Client: What surface does this nanobody cover on its target, the PTS sugar transporter subunit IIA from an unclassified Phyllobacterium?

Target: MKLNDYIRPDNVAIDLNAVTKSHLFQLLAAKAALITKVPGDEIQRALLKREELGSTGIGHGVAIPHTRMGGIETPTAILVRLRQPIDFDSIDEAPVDIMLMLLTPTTEPNQHLNVLACFSRRLGAAGVLGRMRSATTARALHDCIASKA

Starting binder: QVQLVESGGGSVQAGGSLRLSCAASGKFLFLLIWGWFRQAPGKEREGVAALLPLVVETYYADSVKGRFTVSLDNAKNTVYLQMNSLKPEDTALYYCAASEVLTAEVWVRERYGYWGQGTQVTVSA

This is the structural model for those sequences.
């Protein structure tokens, strides 16, 4: 499975200025609405509904907000590095500076698991988070995660 | 490296309850699939319950639905299996297992790379 199929270089932002978890979800939903043509308030509501079940902050400054929802035709990811880390209620209580949002269709069973597995494996690989934090351009940040490994 | 240690097994009369614990150590435990398996004498090891914390999903074998509950305490890095309304047919060696492969095929033992030593549960009539 190729991660380039789900995350385009144009959907990567470096040094995004989000100040709170709520603000971040608003920014992500707005960008996702432009990509998917699904109303941004529906995307934001879906992401927050998943987050209410427990933080998607997986530790080490990384979060993977995600939801399955109708109207999504293909898995859609947005990758951001935040200008400043924010409080995200992560399981290790560390603030988050690397954010990968994932929206997946509801029409294919287990598609969300397959895509999440690929991103999770990449984010957990040795040295990847360090390179993402050292990236100086959005393209460099994109290439850290879109490796064919 | 993930290490798993079960505890909480024992003997109980039918209708009773037990809670099994699986203490886990390692990195990125939230990304793992957690499974409980059991093996009765002369039978193959079978899946009982599974938990996927990242996506907040749980799975139960039909034989235990409504009686068993799997959960995770992130603060203690401990997975629990609460077993209520126990029956003699629940008698088995119970294993905690973990997989780095996120999949809905939670009953496929070969996908679990980490296993505990097992804890015995005996349910008398």
């Amino acid at each position: 499975m190729k991660l380039n199929d789900y995350i385009r270089p144009d959907n990567v932002a470096i040094d995004l200025n989000a100040v709170t978890k709520s603000h971040l979800f608003q920014l992500l939903a707005a960008k996702a609405a432009l990509i998917t043509k699904v109303p941004g308030d529906e995307i934001q509501r879906a992401l927050l509904k998943r987050e209410e079940l427990g933080s998607t902050g997986i530790g080490h400054g990384v979060a993977i907000p995600h939801t399955r929802m109708g109207g999504i035709e293909t898995p859609t990811a947005i990758l951001v590095r935040l200008r400043q880390p924010i409080d995200f209620d992560s399981i290790d209580e560390a603030p988050v500076d690397i954010m990968l949002m994932l929206l997946t269709p509801t029409t294919e069973p287990n598609q969300h698991l397959n895509v999440l597995a690929c991103f999770s494996r990449r984010l957990g690989a040795a040295g990847v988070l360090g390179r993402m934090r050292s990236a100086t351009t959005a393209r460099a940040l994109h290439d850290c995660i879109a490796s064919k490994a | 490296q993930v290490q798993l240690v079960e505890s909480g097994g024992g003997s109980v009369q039918a209708g009773g309850s037990l809670r099994l614990s699986c203490a886990a150590s390692g990195k990125f435990l939230f990304l793992l699939i957690w499974g409980w398996f059991r093996q009765a004498p002369g039978k193959e090891r079978e899946g009982v319950a599974a938990l996927l914390p990242l996506v907040v999903e749980t799975y139960y074998a039909d034989s235990v639905k409504g009686r068993f509950t799997v959960s995770l305490d992130n603060a203690k890095n401990t997975v629990y299996l609460q077993m209520n309304s126990l029956k003699p047919e629940d008698t088995a060696l119970y294993y905690c297992a973990a997989s780095e492969v996120l999949t809905a095929e939670v009953w496929v033992r070969e996908r679990y790379g980490y296993w505990g030593q097992g804890t015995q549960v005996t349910v008398s009539a």

Consultant: It covers a patch of helix, strand and loop, where the target's Leu53, Ile58, Leu113 and Leu116 lie among polar residues such as Arg50, His66 and His112. The structures and effects I describe are a model's predictions, plausible but unverified by measurement. Numbering runs sequentially along each chain, without antibody conventions. Each mutant is compared with the template, meaning the best design so far.

Client: The binder's Leu102, in CDR3, rests on the target's Leu113, Leu116 and Ala117. Does p.Leu102Val improve recognition?

Consultant: No, predicted recognition worsens. Valine keeps Leu113 and Ala117 but loses Leu116, so it is probably too short to span this hydrophobic stretch of helix.

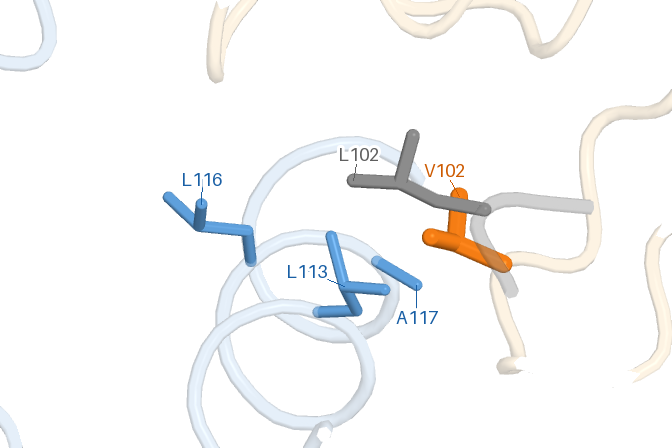
The p.Leu102Val site with target Leu113, Leu116 and Ala117; close-ups show the old side chain in gray, the new in orange and target residues in blue. These views use one predicted model apiece and draw its polar contacts as dashes; some don't hold up in repeat predictions, and the text doesn't count them.

Client: In CDR1, Phe30 lies against the target's Ile58 and Ile91. Judge p.Phe30Leu: does binding drop?

Consultant: No, predicted binding climbs, and this mutant becomes the template. Leucine keeps Ile58 and trades Ile91 for Thr56. A smaller aliphatic side chain may fit this target loop better than a ring.

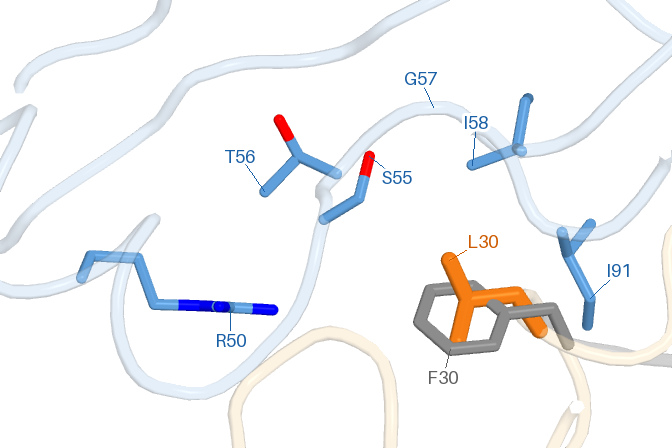
The p.Phe30Leu site with target Thr56, Ile58 and Ile91.

Client: Phe28 in CDR1 touches the target's Ile58 and His60. Leu54 in CDR2 contacts His66 and Leu116, and its backbone hydrogen-bonds to Arg50 and His66. Do p.Phe28Met and p.Leu54Thr together loosen the hold?

Consultant: Yes, the modelled hold is reduced. Methionine finds no lasting partner, while threonine keeps only the Arg50 bond and leans on Ile58. The binder shifts, and its Leu30 leaves Thr56 and Ile58. Either substitution could be responsible.

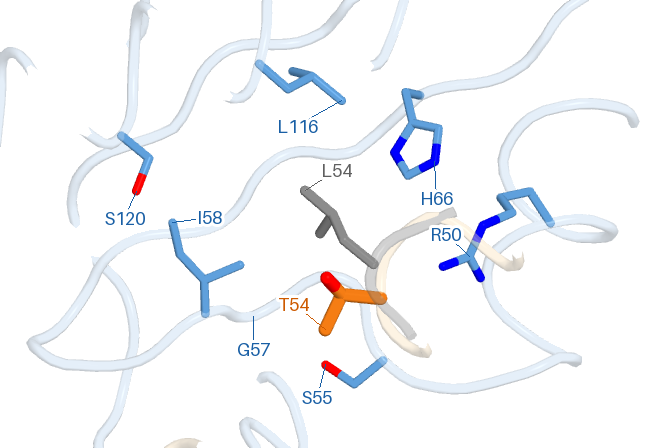
The p.Leu54Thr site with target Arg50, Ile58, His66 and Leu116.

Client: Val56 in CDR2 sits against the target's Arg50 and Leu53. Does p.Val56Gly give better recognition?

Consultant: No, computed recognition worsens sharply. Glycine loses both contacts, and a new backbone bond from the binder's Pro53 to Arg50 does not compensate. The likely costs are lost nonpolar packing and a floppier loop.

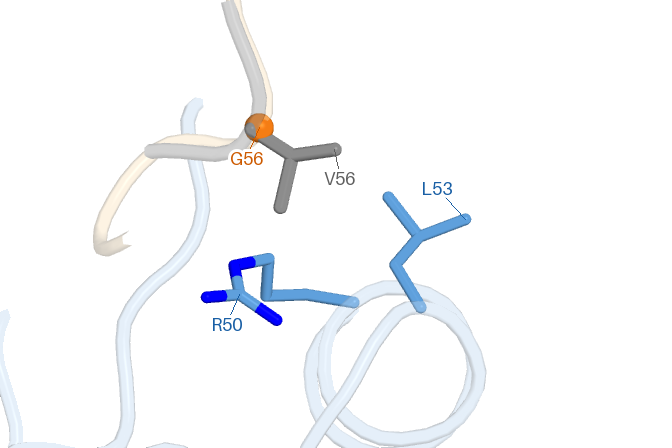
The p.Val56Gly site with target Arg50 and Leu53.

Client: Next to it, Glu57 hydrogen-bonds to the target's His112. Does binding fall with p.Glu57Lys?

Consultant: Yes, it is predicted to fall steeply. Lysine makes no stable contact. It cannot accept a hydrogen bond as glutamate does, which plausibly explains the loss.

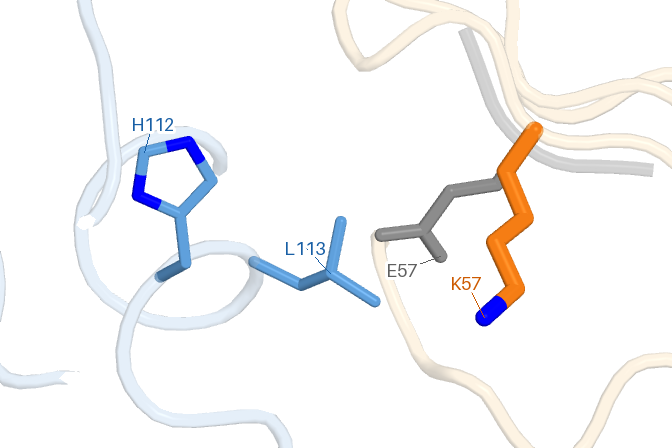
The p.Glu57Lys site with target His112 and Leu113.

Client: Leu31 in CDR1 contacts the target's Ile58 and Ser120. Does p.Leu31Tyr weaken the hold?

Consultant: No, the predicted hold is about the same, and the template stays. Tyrosine does not settle on the target, and the binder's Phe28 and Leu30 also shed contacts. The contacts do not explain why this costs so little.

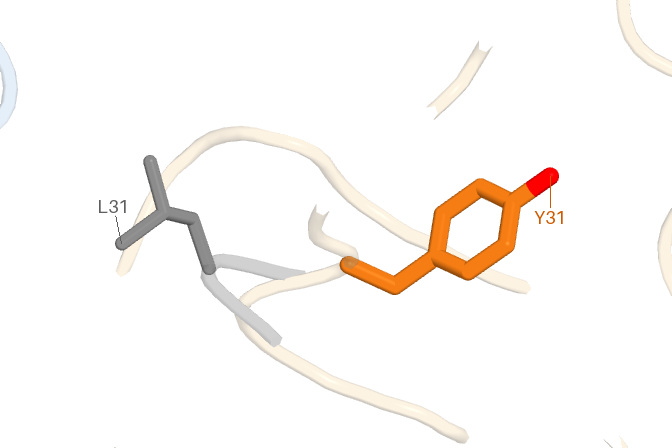
The p.Leu31Tyr site, with the old binder laid onto the new pose and no target residue near enough to draw.

Client: Back to Val56, against the target's Arg50 and Leu53. Does p.Val56Trp help recognition?

Consultant: No, predicted recognition is far worse. The model cannot place this binder reliably, so any new contacts are uncertain. Tryptophan may be too bulky; considering glycine too, the site seems to need a compact side chain.

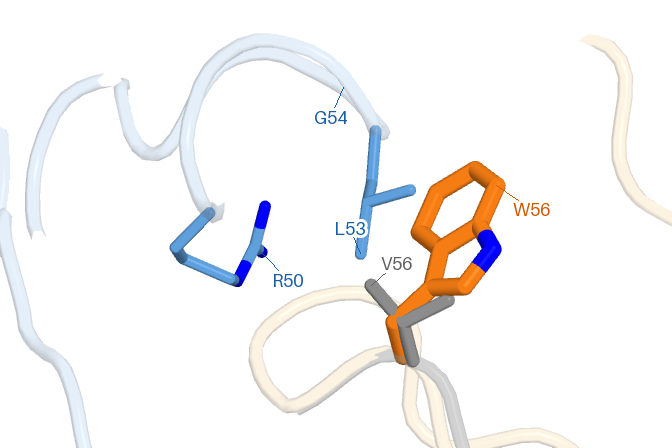
The p.Val56Trp site with target Arg50, Leu53 and Gly54.

Client: In the template, Lys27 of CDR1 lies against the target's His60. Judge p.Lys27Tyr: does binding decline?

Consultant: Yes, modelled binding declines. Tyrosine touches the same histidine, so the contacts offer no clear reason.

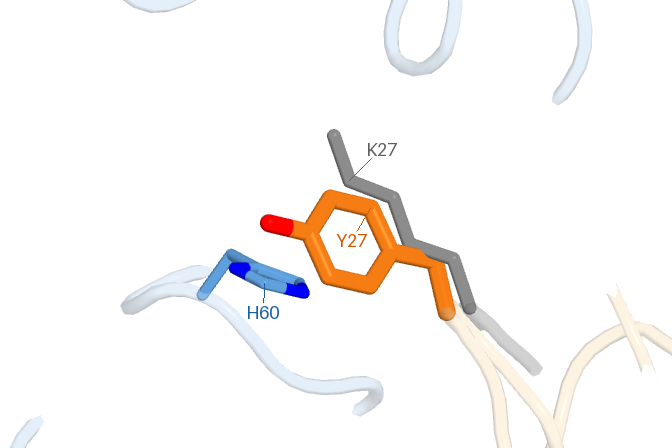
The p.Lys27Tyr site with target His60.

Client: Suppose p.Leu31Tyr and p.Leu54Thr are combined. Leu31 touches the target's Ile58 and Ser120, while Leu54 engages Arg50, His66 and Leu116. Is the hold reduced?

Consultant: Yes, the computed hold is greatly reduced. Tyrosine only grazes Ile91, and threonine again gives up His66 and Leu116. The binder shifts, and a new salt bridge from its Glu57 to the target's Arg68 does not rescue it. Since p.Leu31Tyr alone is about neutral, suspicion falls on threonine, perhaps too small and polar here, though the substitutions may interact.

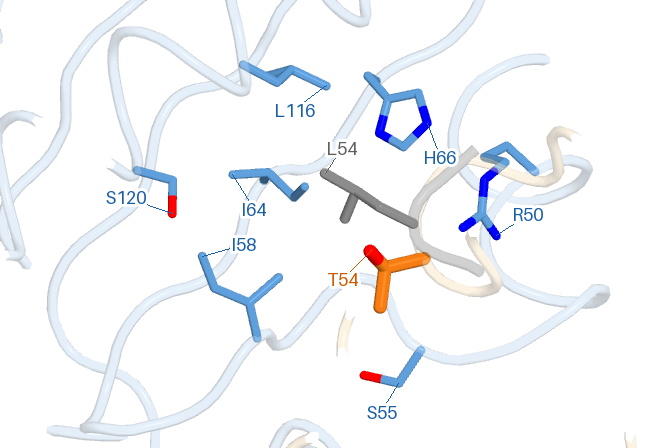
The p.Leu54Thr site with target Arg50, Ile58, His66 and Leu116.

Client: Leu29 in CDR1 has no regular partner on the target. Does p.Leu29Gly improve recognition?

Consultant: Yes, predicted recognition improves, and this is the new template. Glycine itself just brushes Ile58 and His60. Around it, the binder's Leu30 gains Ile91 and Leu54 gains Thr56 and Ile58, while Lys27 and Phe28 let go. Glycine's backbone freedom may allow the loop to seat those leucines better.

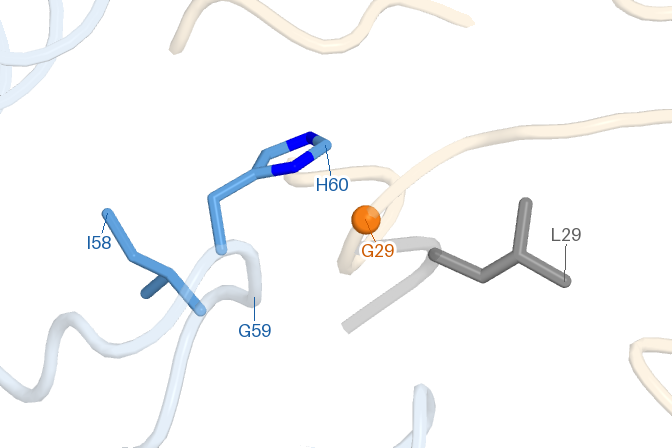
The p.Leu29Gly site with target Ile58, Gly59 and His60, the old binder laid onto the new pose.

Client: Leu54 now contacts the target's Thr56, Ile58, His66 and Leu116, with its backbone bonds intact, and Val56 still meets Arg50 and Leu53. Does binding drop with p.Leu54Trp plus p.Val56Pro?

Consultant: No, predicted binding holds steady, and the template is unchanged. Tryptophan keeps leucine's partners, reaches Ile64 and hydrogen-bonds to the backbone of Thr56. Proline retains only Leu53. The binder's Val55 gains backbone bonds to Arg50 and His66 but leaves His112 and Leu113. Gains and losses may cancel, and neither substitution can be judged alone.

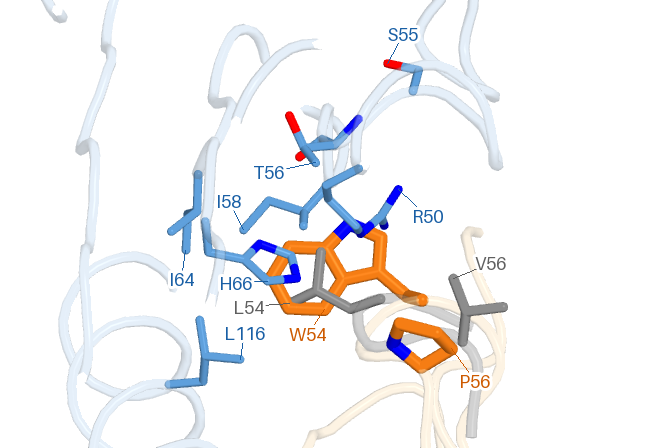
The p.Leu54Trp and p.Val56Pro sites with target Arg50, Thr56, Ile58, Ile64, His66 and Leu116.

Client: Neither Phe28 nor CDR3's Val101 has a persistent target contact in this template. Do p.Phe28Thr and p.Val101Glu lessen the hold?

Consultant: No, the modelled hold becomes firmer, and both pass into the template. Threonine lightly touches the target's His60 and Asp92, while glutamate finds no consistent partner. Making unused hydrophobic positions polar may help, but the contacts explain little and neither substitution can take the credit.

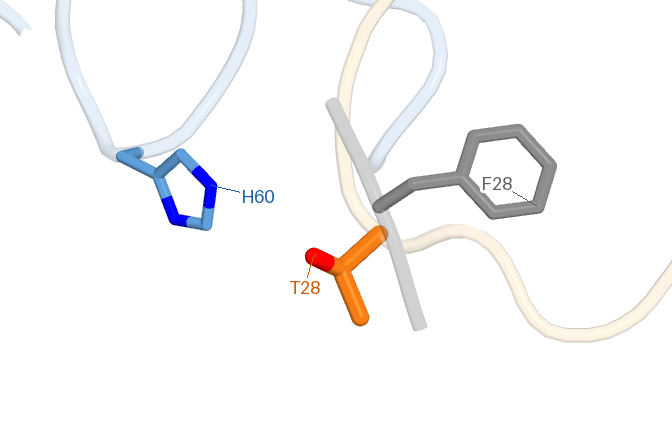
The p.Phe28Thr site with target His60.

Client: Leu30 now rests on the target's Ile58 and Ile91 and shares a backbone hydrogen bond with Ile58. Is recognition better with p.Leu30Tyr?

Consultant: No, it is predicted to worsen. Tyrosine still touches Ile58 but loses the bond and Ile91. As with phenylalanine, a ring seems to fit here less well than leucine.

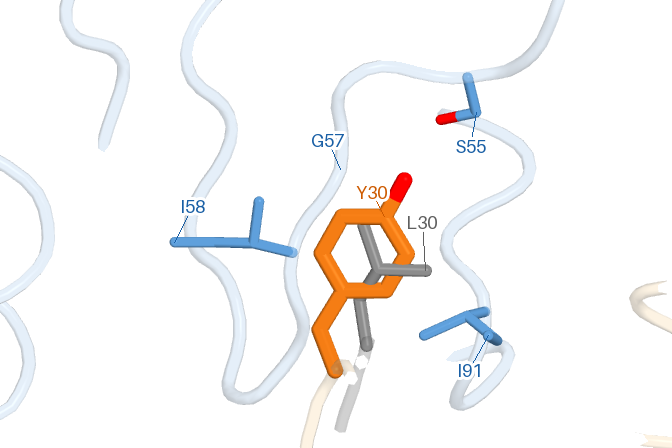
The p.Leu30Tyr site with target Ile58 and Ile91.

Client: Arg111 in CDR3 does not engage the target steadily. Judge p.Arg111Leu: does binding suffer?

Consultant: Yes, computed binding drops. Leucine makes no lasting contact either. The binder's Glu101 gains a salt bridge to the target's Arg121, but Leu30, Leu52 and Val55 lose Ile91, Leu113 and His112, respectively. The effect looks indirect, perhaps through the shape of CDR3.

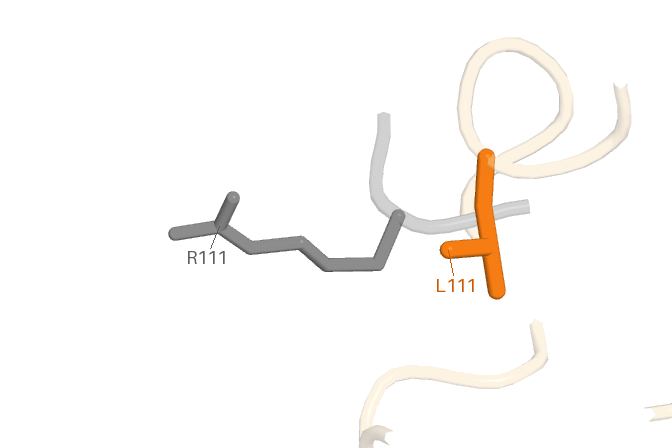
The p.Arg111Leu site, with no target residue near enough to draw.

Client: Val55 in CDR2 nestles against the target's His112 and Leu113. Does p.Val55Glu reduce the hold?

Consultant: Yes, the predicted hold is much weaker, and no dependable binding arrangement emerges. Burying a charge against Leu113 is a plausible cause, though uncertain without a reliable structure.

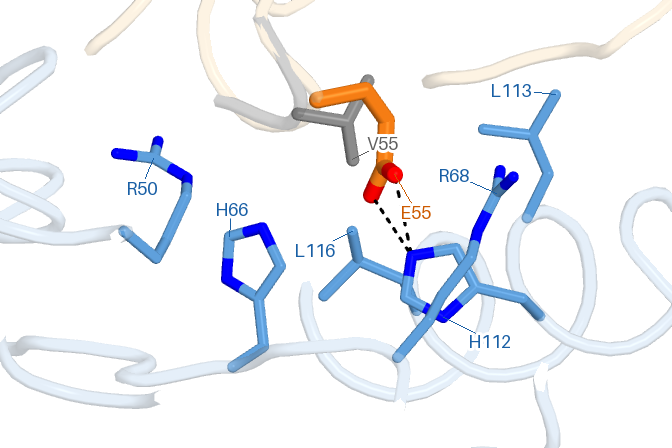
The p.Val55Glu site with target His66, Arg68, His112 and Leu113.

Client: Glu57 both lies against and hydrogen-bonds to the target's His112, whereas the binder's Gly113, in CDR3, has no regular contact. Do p.Glu57Thr and p.Gly113Asp improve recognition?

Consultant: No, modelled recognition worsens. Neither new residue holds onto the target, and the binder's Val55 and Ala104 lose His112 and Asn110, respectively. Losing the glutamate's bond is a likely contributor, but the aspartate's share is unknown.

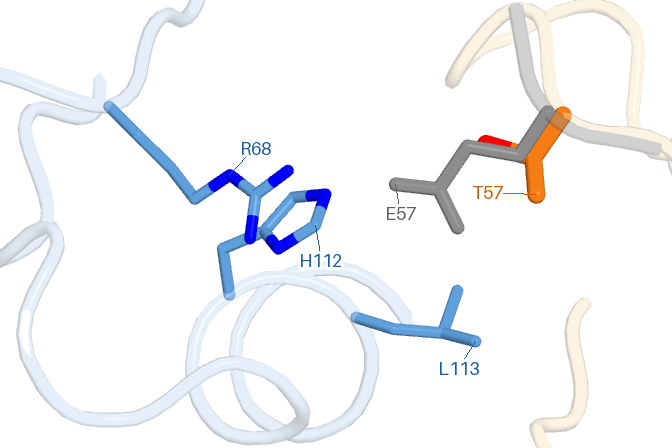
The p.Glu57Thr site with target Arg68, His112 and Leu113.

Client: Take p.Glu57Ser alone, replacing that same partner of His112. Does binding drop?

Consultant: Yes, predicted binding drops heavily. Serine makes no stable contact, and Val55 and Ala104 lose the same partners. Lysine, threonine and serine all fail to engage His112, suggesting that the site needs both glutamate's reach and its carboxylate.

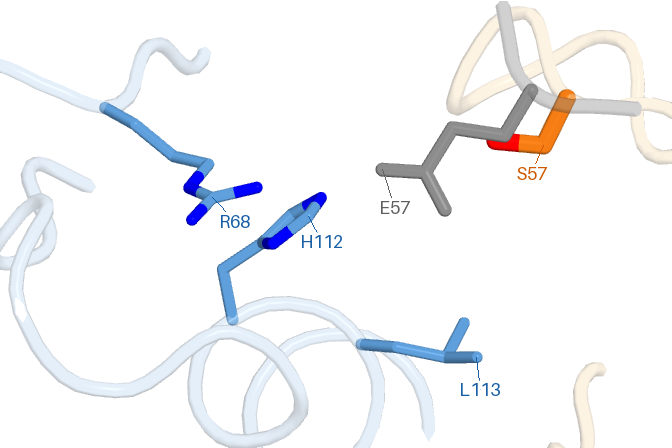
The p.Glu57Ser site with target Arg68, His112 and Leu113.

Client: Ala104 in CDR3 sits against the target's Asn110 and Leu113. Does p.Ala104Asp loosen the hold?

Consultant: Yes, the expected hold is far looser. Aspartate keeps only Leu113, and the binder's Leu30, Leu52 and Val55 each lose a contact. A larger, charged side chain probably sits poorly beside that leucine.

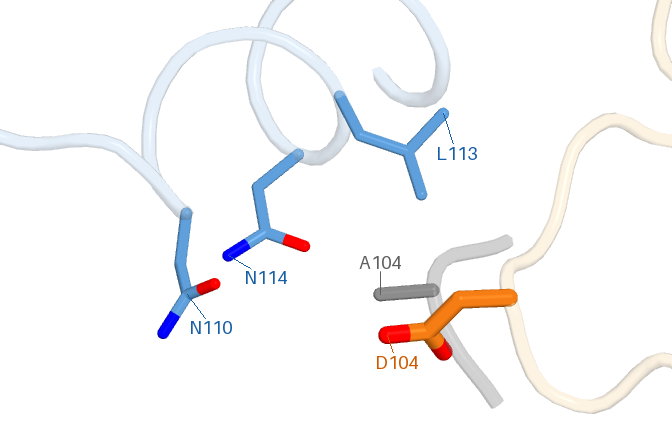
The p.Ala104Asp site with target Asn110, Leu113 and Asn114.

Client: Which design comes out best overall?

Consultant: The template carrying p.Phe28Thr, p.Leu29Gly, p.Phe30Leu and p.Val101Glu. It is predicted to bind far better than the starting design, and its interface is modelled with confidence.

Final binder: QVQLVESGGGSVQAGGSLRLSCAASGKTGLLLIWGWFRQAPGKEREGVAALLPLVVETYYADSVKGRFTVSLDNAKNTVYLQMNSLKPEDTALYYCAASEELTAEVWVRERYGYWGQGTQVTVSA

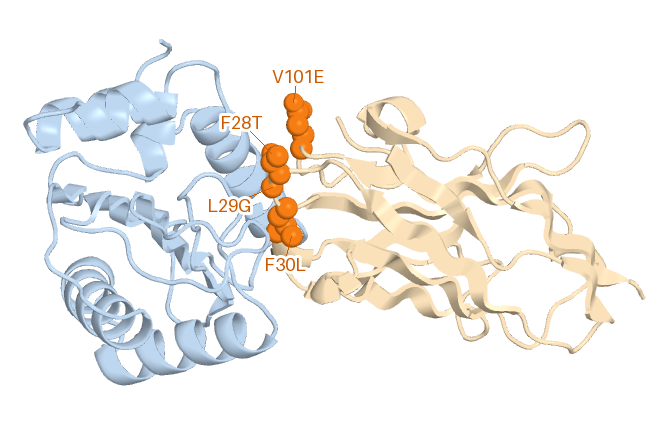
The whole final complex, with the target in pale blue, the binder in pale orange and side chains that differ from the start as orange spheres.

Client: So what does this target want from a binder?

Consultant: The predictions favor a largely hydrophobic interface centered on CDR2. The binder's Leu54 covers the target's Thr56, Ile58, His66 and Leu116 while its backbone bonds to Arg50 and His66. Compact nonpolar residues suit positions 55 and 56, with Leu52 helping to cover Leu113, and glutamate at 57 supplies the hydrogen bond to His112.

In CDR1, they favor leucine at 30 against the target's Ile58 and Ile91, with a flexible glycine at 29. In CDR3, they favor leucine at 102 to reach Leu116 and a small alanine at 104 beside Asn110 and Leu113. The polar pair Thr28 and Glu101 is favored together, for unclear reasons.

They argue against acids at 55 or 104, glycine or tryptophan at 56, rings at 30, valine at 102, replacing Glu57, and probably threonine at 54. They also favor keeping Lys27 over tyrosine and Arg111 over leucine, so a residue outside the main contacts is not automatically free to change.